# A minibinder against a lupin pectinesterase inhibitor domain protein

Target, a pectinesterase inhibitor domain-containing protein from Lupinus: MNPSTFLSILFTLSLIFISHSSLSASIINFKLYQVVCIQYGIRVSPNIKGCLEALQSDPRIPSAENYIELSIFILEQAIKNSTLSQIFLKNMMKTDPSPAIKECATQDYTGIINAFENALANVLHDPQTAINYLHRDLGYAEGKCSAALKDDPKPYFEVNVLISHVYFYTAVAELSLNHLIDQ

Starting binder, 91 residues: MSLTPEELGKLLAGVEDKDEFIEIFQSAYREYRRENYDDDLDLEEKSDKFLKYLSKFTKAYIANGGDEDFFGDEEFFELLFDEDYFSEFDQ

The two are predicted to dock like this:
């Protein structure tokens, strides 16, 4: 690693953390992921326990000290979850090659993963663009998979569970990113 | 007559029993919301107002000698902010 590149990265991160740390201190004694799960519970689903358990599964998330870190860790978990889900769907294609499973496993989940990756790439420089990827690109890909499953006469309960995880990570990532949009 | 977040913080700083704490907090905010907010607020506004209430409450709670470690207890947090209570925000 080039020493000047390493020092540049550390300096940039320090400046961002100082600025955003002062904003997050306004809600004392709650961890940032707890605030996000309270918002999730009011705005999306009253399942606060499910939100806390999912985010606690990555010990970096409860340890996040600012919303830049929190957003990065949540999006990294979203990518990991969606990638494992795509592997599961591709394996399901081997025994159930329905058009719905094929579409979900290929273009739709590729679109979901790409949207989370593009959101992650924008957390530091443009949180609004990160949110736009979650609203537009990810919403479109998720919607296509859901629509394809609805048109199939076979109930795909396991796939619906995978999609519910995508919806969850989208919601909590957006709530975390909204804390970076200064208002 | 509803309690302000500052009054609730002072009141709950003296409450050691966790079940009593949860009941008082949930009942107090339920009444405060009923008296101070319009029924037609959207969920974003409801969450913003709740977070503002929490911020003032926690400051007052700690300022009056409340145990900061209550908020770090994940099991207690889950009981305080449970699904049935949060379902009430959607009326």
């Amino acid at each position: 690693m080039n020493p000047s590149t390493f020092l540049s990265i550390l300096f940039t991160l320090s400046l961002i953390f100082i600025s955003h740390s002062s904003l997050s201190a306004s809600i004392i004694n709650f961890k940032l992921y707890q605030v996000v799960c309270i918002q999730y519970g009011i705005r999306v689903s009253p399942n606060i326990k499910g939100c806390l358990e999912a985010l606690q599964s990555d010990p970096r998330i409860p340890s996040a000290e600012n919303y830049i870190e929190l957003s990065i860790f949540i999006l990294e978990q979203a990518i990991k979850n969606s990638t494992l889900s795509q592997i599961f769907l591709k394996n399901m294609m081997k025994t159930d090659p329905s058009p719905a499973i094929k579409e979900c496993a290929t273009q739709d989940y590729t679109g979901i993963i790409n949207a989370f990756e593009n959101a992650l790439a924008n957390v530091l420089h443009d949180p609004q663009t990160a949110i736009n990827y979650l609203h537009r690109d990810l919403g479109y890909a998720e919607g296509k998979c859901s629509a394809a499953l609805k048109d199939d006469p076979k109930p795909y309960f396991e796939v619906n569970v995978l999609i519910s995880h995508v919806y969850f990570y989208t919601a909590v990532a957006e709530l975390s990113l909204n804390h970076l949009i200064d208002q | 007559m509803s309690l302000t977040p500052e009054e609730l913080g002072k009141l709950l700083a003296g409450v050691e029993d966790k079940d009593e704490f949860i009941e008082i907090f949930q009942s107090a905010y339920r009444e405060y919301r009923r008296e101070n907010y319009d029924d037609d607020l959207d969920l974003e506004e409801k969450s913003d107002k709740f977070l503002k209430y929490l911020s003032k409450f926690t400051k007052a709670y700690i300022a009056n000698g409340g145990d900061e470690d209550f908020f770090g207890d994940e099991e207690f947090f889950e009981l305080l902010f449970d699904e049935d209570y949060f379902s009430e925000f959607d009326q």

## The site

The site lies between target Ser26 and Gln56. It comprises a loop carrying Ile28, Asn29 and Phe30, a helical stretch presenting Ile38, Ile42 and Arg43, a turn at Pro46, and another helix bearing Ile48, Leu52 and Gln56. The binder covers it with helices 3, 4 and 5 and the adjoining loops.

All structures and changes in binding described here are predictions, and none comes from measurement. Substitutions are always in the binder, and each variant is compared with the parent, the best design up to that point.

## The surface around target Phe30, Ile38 and Ile42

Thr58→Val + Phe89→Leu changes a helix 3 residue resting on target Phe30 and a helix 5 ring resting on target Ile42. The modelled interaction gets much weaker, and the binder has no reliable placement. Leucine may cover Ile42 less well, or valine may suit its position poorly; the pair cannot be separated.

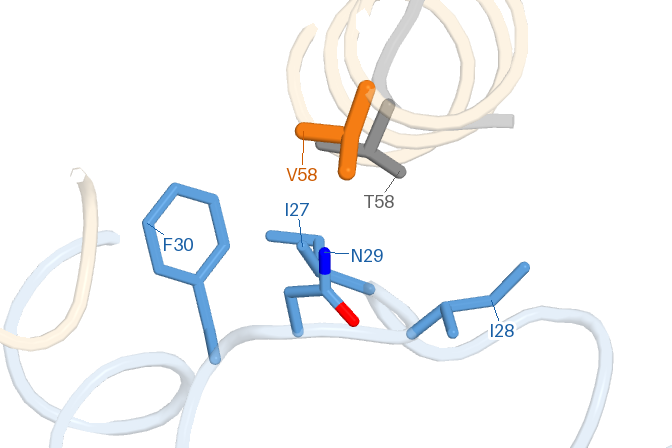
Thr58→Val near target Ile28, Asn29 and Phe30, with the old side chain gray, the new one orange and target residues blue. Here and below, any dashes link polar atoms that lie close in one sampled model; the text counts only contacts that most of the models share.

In Phe50→Trp + Glu68→Asn, the original helix 3 ring lies against target Ile38 and Ile42, while the loop glutamate only grazes target Asn29. The result is a far weaker modelled interaction with no dependable pose. Tryptophan may be too bulky for the space beside the two isoleucines.

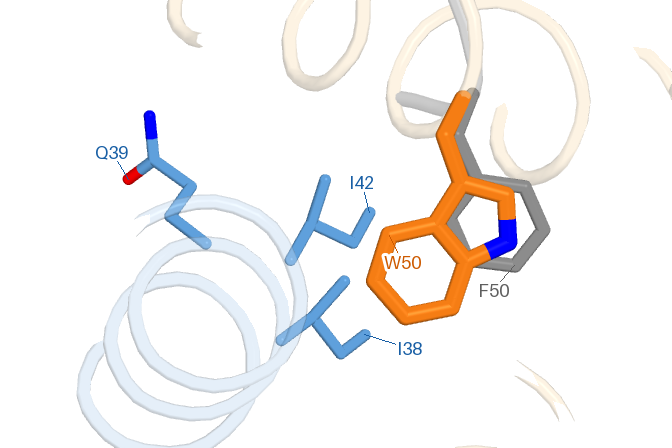
Phe50→Trp, overlaid on the parent's pose, with target Ile38, Gln39 and Ile42.

Glu44→Asp + Phe77→Thr shortens a side chain lying along target Arg43 and replaces a helix 4 ring that touches target Phe30, Gln34, Ile38 and Leu52. The modelled interaction weakens sharply, leaving the pose uncertain. A small polar threonine probably cannot fill that broad, mostly nonpolar space, though the aspartate may contribute.

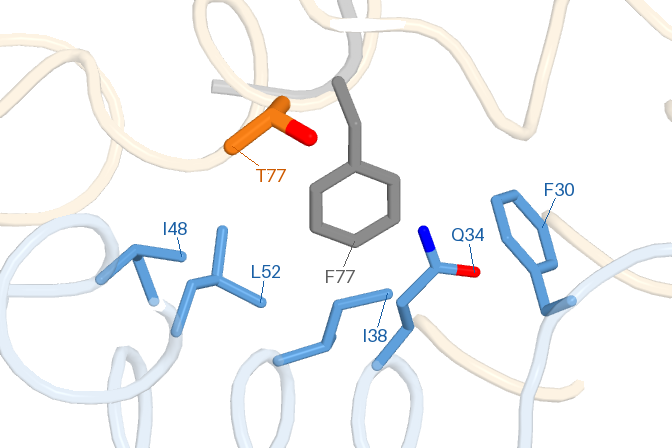
Phe77→Thr, overlaid on the parent's pose, among target Phe30, Gln34, Ile38 and Leu52.

Ser47→Asp + Phe77→Tyr + Ser87→Arg adds a hydroxyl to the same ring and puts charges in place of two serines, the first against target Ile42 and Arg43, the second against target Pro46. The modelled interaction is much weaker, with no trustworthy arrangement. Burying a carboxylate or hydroxyl costs hydration, which could count against either Asp47 or Tyr77.

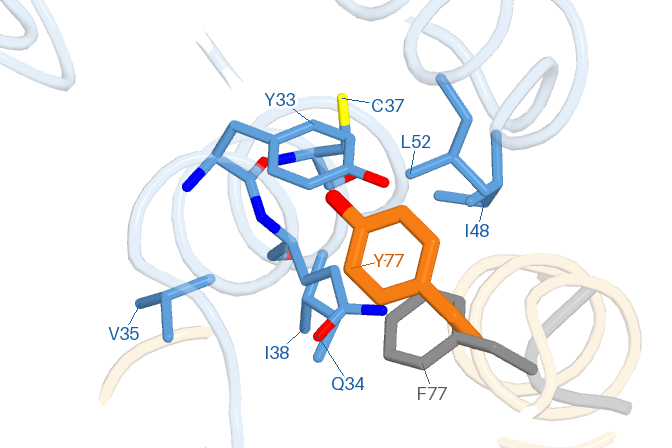
Phe77→Tyr, overlaid on the parent's pose, near target Gln34, Ile38 and Leu52.

Phe50→Pro + Phe71→Val removes the ring on target Ile38 and Ile42 and a loop ring on target Asn29 and Phe30. A large weakening of the modelled interaction follows, and no clear binding mode emerges. Besides the lost surface, proline lacks a backbone NH and probably disturbs helix 3.

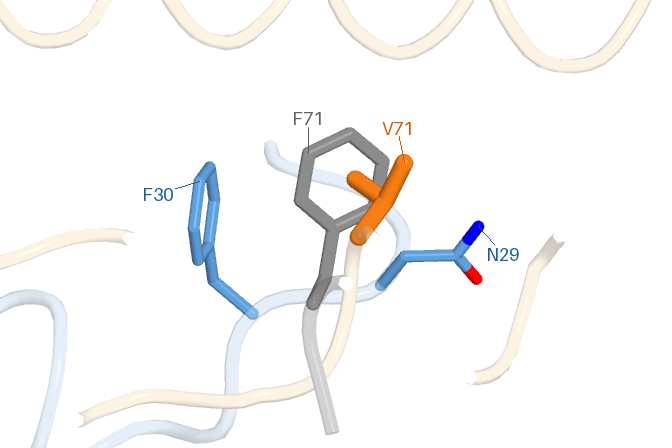
Phe71→Val, overlaid on the parent's pose, beside target Asn29 and Phe30.

Phe71→Leu + Phe77→Gly alters two rings that share target Phe30 as a partner. The modelled interaction gets far weaker, and the complex is poorly defined. Glycine likely leaves a cavity and loosens helix 4, so this says little about leucine alone.

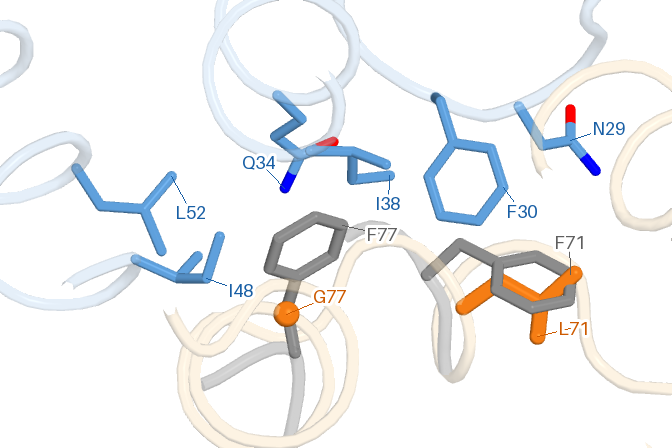
Phe77→Gly and Phe71→Leu, overlaid on the parent's pose, around target Asn29, Phe30, Ile38 and Leu52.

## Helix 3 beside target Arg43

Leu43→Asp + Glu44→Asp replaces two neighbors that both lean on target Arg43. Despite the complementary charge, the modelled interaction becomes much weaker and no pose is convincing. Aspartate is short and forms helices poorly, so the pair may give up packing along the arginine without gaining a useful salt bridge.

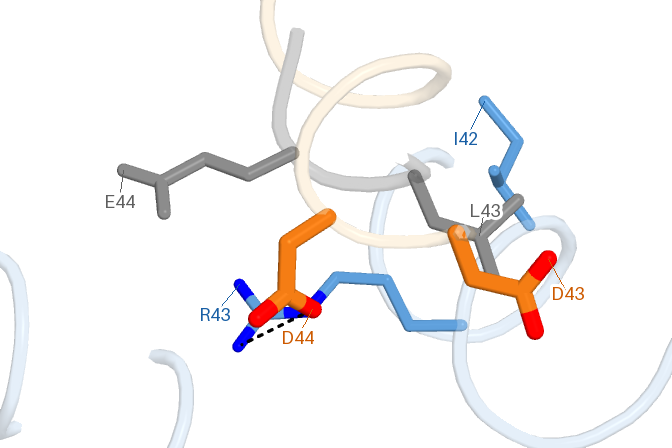
Glu44→Asp and Leu43→Asp beside target Ile42 and Arg43.

Ser47→Asp + Lys59→Glu changes the serine against target Ile42 and Arg43 and, farther along the helix, a lysine against target Ile28. Here the modelled interaction weakens greatly, again without a reliable placement. Asp47 has now appeared in two such variants, suggesting that a charge fits badly so close to target Ile42.

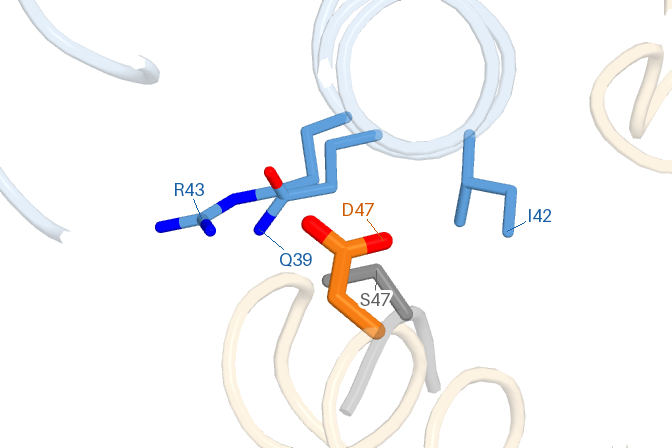
Ser47→Asp, overlaid on the parent's pose, with target Gln39, Ile42 and Arg43.

## The binder's loops and the rim

Phe81→Tyr + Asp82→Glu + Glu83→Ile spans the entry to helix 5. The ring sits on target Phe30 and Ile38, the aspartate brushes target Pro46, and the glutamate meets target Pro46 and Asn47. The modelled interaction is far weaker. The binder shifts, and none of the new residues holds a steady contact. Binder Phe76 and Leu80 move onto the nonpolar surface while binder Phe86 loses target Ile38. The added hydroxyl may be hard to accommodate, but its effect is not isolated.

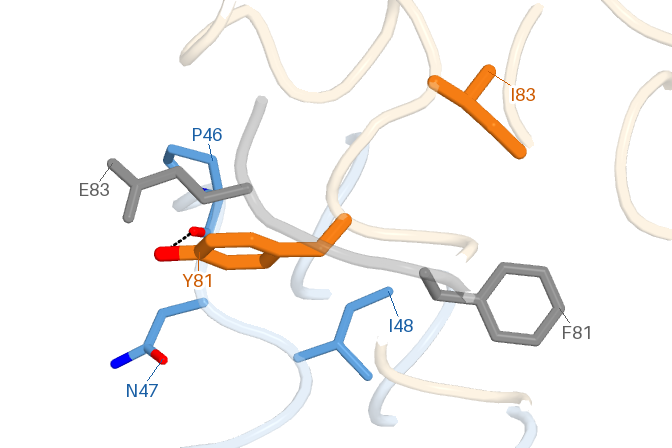
Phe81→Tyr and Glu83→Ile near target Pro46, Asn47 and Ile48, with the old binder overlaid on the new pose.

Lys59→Glu + Glu68→Lys reverses two charges, one resting on target Ile28 and one skimming target Asn29. The modelled interaction gets stronger, and this variant becomes the parent. Glu59 makes no steady target contact and Lys68 still only skims Asn29, so contacts do not explain the gain. That Glu59 is accepted here points further toward Asp47 as the earlier liability.

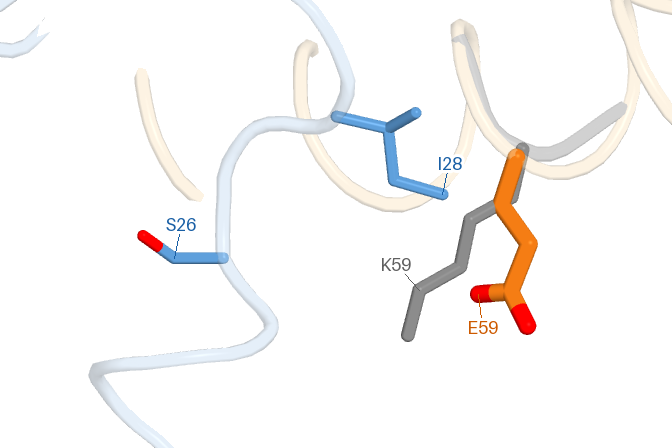
Lys59→Glu near target Ser26 and Ile28.

Ser55→Asp + Phe89→Leu replaces a helix 3 serine, now hydrogen-bonded to the backbone of target Ser26, and the ring on target Ile42. The modelled interaction gets much weaker, with no dependable pose. Ionized aspartate cannot donate a hydrogen bond as serine can. Leu89 is also suspect, since both variants containing it fare badly.

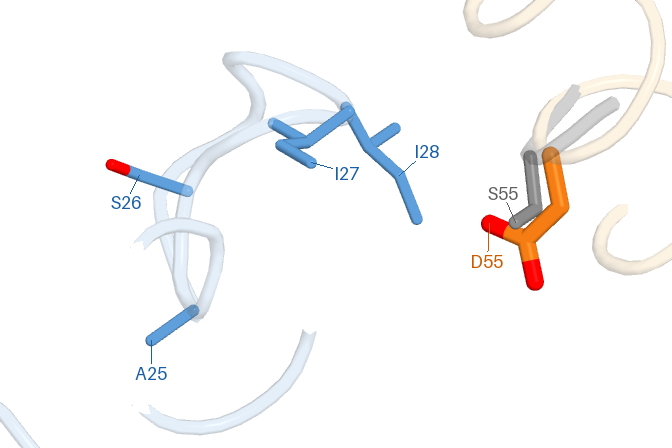
Ser55→Asp beside target Ser26, Ile27 and Ile28.

In Glu74→Asn + Glu83→Trp, the helix 4 glutamate hydrogen-bonds to target Gln56 and the helix 5 glutamate rests on target Pro46. The modelled interaction comes out weaker. Both replacements keep those contacts, and the backbone of binder Phe71 gains a hydrogen bond to target Gln34. However, binder Phe86 loses target Ile38 and binder Phe89 loses target Ile42, so the bulky tryptophan may be unseating helix 5.

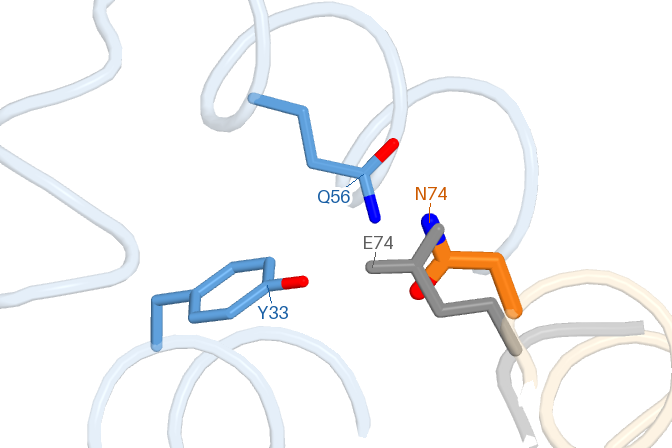
Glu74→Asn with target Tyr33 and Gln56.

## The ends of the site, at target Ile28 and Pro46

Thr58→Ser + Asp90→Tyr trims a residue only lightly touching target Phe30 in this parent and replaces a helix 5 aspartate with no steady target contact. The modelled interaction strengthens, and both substitutions are carried forward. Ser58 packs against target Asn29 and hydrogen-bonds to it. Tyr90 lies against target Ile42, Ser45 and Pro46, with hydrogen bonds to the backbone of target Gly41, Ile42, Val44 and Ser45. Tyrosine plausibly suits this helix end, where backbone groups need partners, but either substitution could supply the gain.

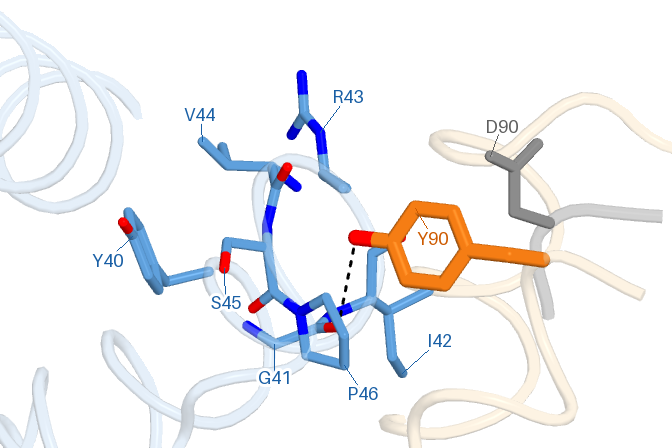
Asp90→Tyr beside the target stretch from Tyr40 to Pro46.

Glu44→Lys + Ile62→Val + Phe70→Leu changes the glutamate along target Arg43, a helix 3 isoleucine now on target Asn29, and a loop ring without steady target contact. A stronger modelled interaction makes this the new parent. Lys44 still lies along Arg43, suggesting that side-chain length matters more there than charge. Val62 grazes target Ile28 and Asn29, and Leu70 has no steady contact. Binder Ser58 gains a hydrogen bond to the target Ile28 backbone, while binder Glu74 loses its bonds to target Tyr33 and Gln56. The source of the gain is unclear.

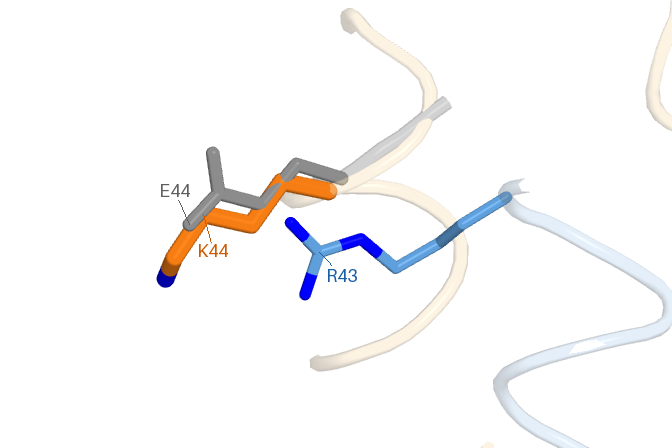
Glu44→Lys beside target Arg43.

Phe81→Ala + Ser87→Met removes the loop ring on target Phe30 and Ile38 and lengthens a helix 5 residue just brushing target Pro46. The modelled interaction gets weaker. Ala81 touches target Ile48 instead, Met87 packs against Pro46, and helix 3 contacts rearrange. The new packing apparently fails to make up for the missing ring.

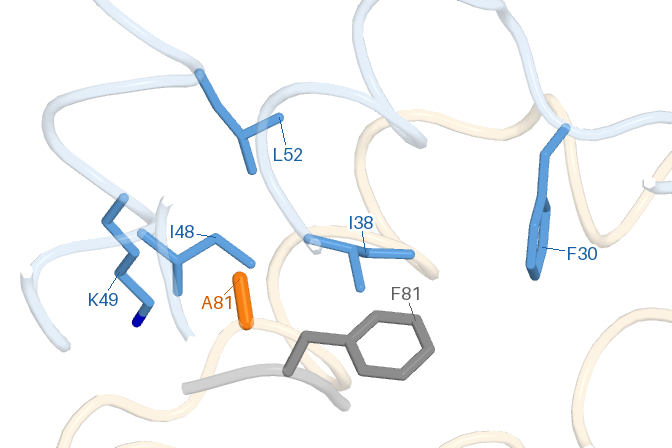
Phe81→Ala among target Phe30, Ile38, Ile48 and Leu52.

Ser55→Tyr + Tyr90→Thr enlarges a serine now in faint contact with target Ser26 and Ile27, and removes the tyrosine bonded to the target backbone around Gly41 to Ser45. The modelled interaction is essentially unchanged, and the parent stays. Thr90 only grazes target Ile42, while Tyr55 takes up target Phe30 and binder Phe77 loses it. Gains at one end may offset losses at the other, or Tyr90 may matter less than its bonds suggest.

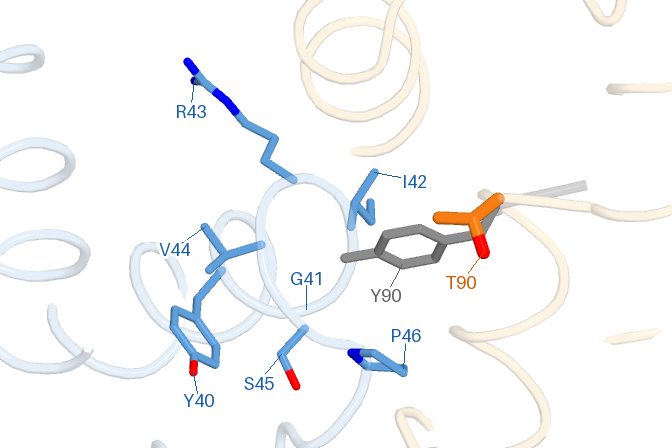
Tyr90→Thr beside the target stretch from Tyr40 to Pro46.

## Across the target helices

Ser47→Ala + Val62→Pro + Glu78→Arg changes the serine on target Ile42 and Arg43, the valine near target Ile28 and Asn29, and a helix 4 glutamate close to the like-charged target Glu53. The modelled interaction weakens sharply and the placement becomes uncertain. Proline may distort helix 3, masking any benefit from relieving the repulsion.

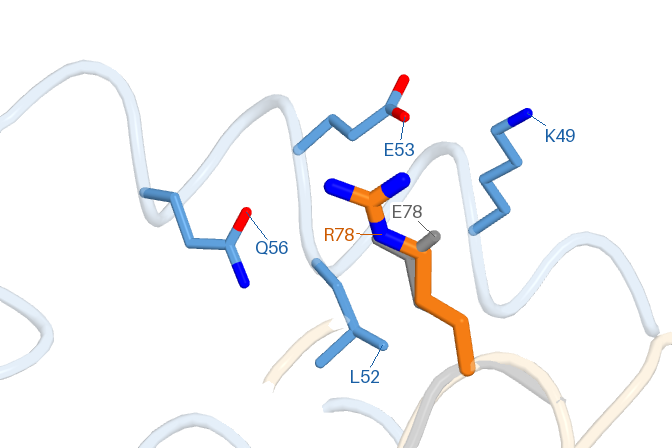
Glu78→Arg, overlaid on the parent's pose, near target Lys49, Leu52, Glu53 and Gln56.

Leu43→Gln + Phe71→Tyr + Phe86→Tyr adds polarity to the leucine on target Arg43, the loop ring on target Phe30, and a helix 5 ring touching target Ile38, Gly41, Pro46 and Ile48. The modelled interaction is much weaker. Gln43 keeps Arg43 and bonds to the target Ile42 backbone, while Tyr71 keeps Phe30 and its backbone bond to target Gln34. Tyr86 has no steady contact, making it the likeliest cause: its pocket may have no room for a hydroxyl. Binder Ser58 and Tyr90 also lose backbone hydrogen bonds to the target.

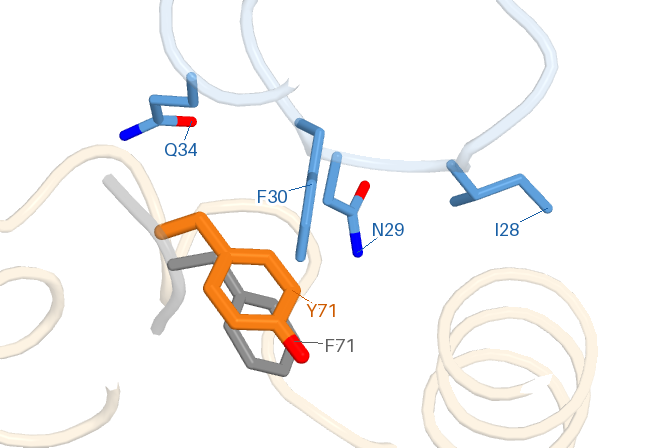
Phe71→Tyr with target Ile28, Asn29, Phe30 and Gln34.

## The resulting design

The best design carries Glu44→Lys + Thr58→Ser + Lys59→Glu + Ile62→Val + Glu68→Lys + Phe70→Leu + Asp90→Tyr. Its modelled interaction is much stronger than the starting binder's, and its interface is predicted with confidence.

Final sequence: MSLTPEELGKLLAGVEDKDEFIEIFQSAYREYRRENYDDDLDLKEKSDKFLKYLSKFSEAYVANGGDKDLFGDEEFFELLFDEDYFSEFYQ

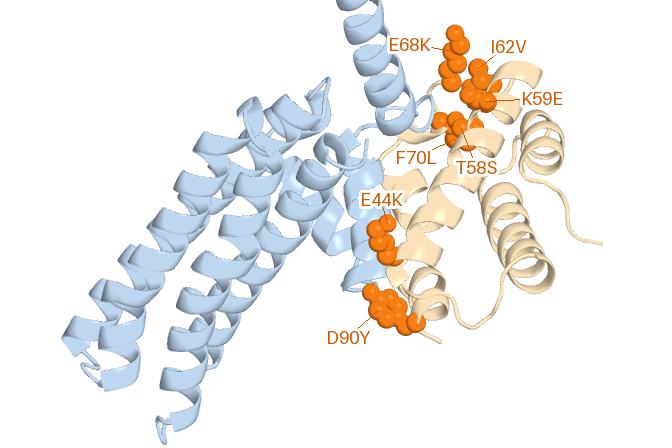
The whole final complex, with the target pale blue, the binder pale orange and side chains that differ from the start as orange spheres.

## What this target wants

The predictions favor a nonpolar core over target Phe30, Ile38 and Ile42, supplied by phenylalanines at binder positions 50, 71, 77, 81, 86 and 89 and flanked by binder Leu51 and Leu54. Every variant altering one of those rings has a weaker modelled interaction, even with leucine or tyrosine, although no substitution is tested alone.

At the rim, they favor long side chains at binder 43 and 44 along target Arg43, and serine at binder 47. Binder Ser58 offers a hydrogen bond to the loop at target Ile28, and binder Tyr90 pairs with the backbone near target Pro46. Tyrosine at binder 55 with threonine at 90 is a comparable alternative. The charge reversals at binder 59 and 68 are favored together, for reasons the contacts do not reveal.

The predictions argue for avoiding aspartate at binder 43, 44, 47 and 55, proline in helix 3, and smaller, bulkier or more polar replacements for the core phenylalanines.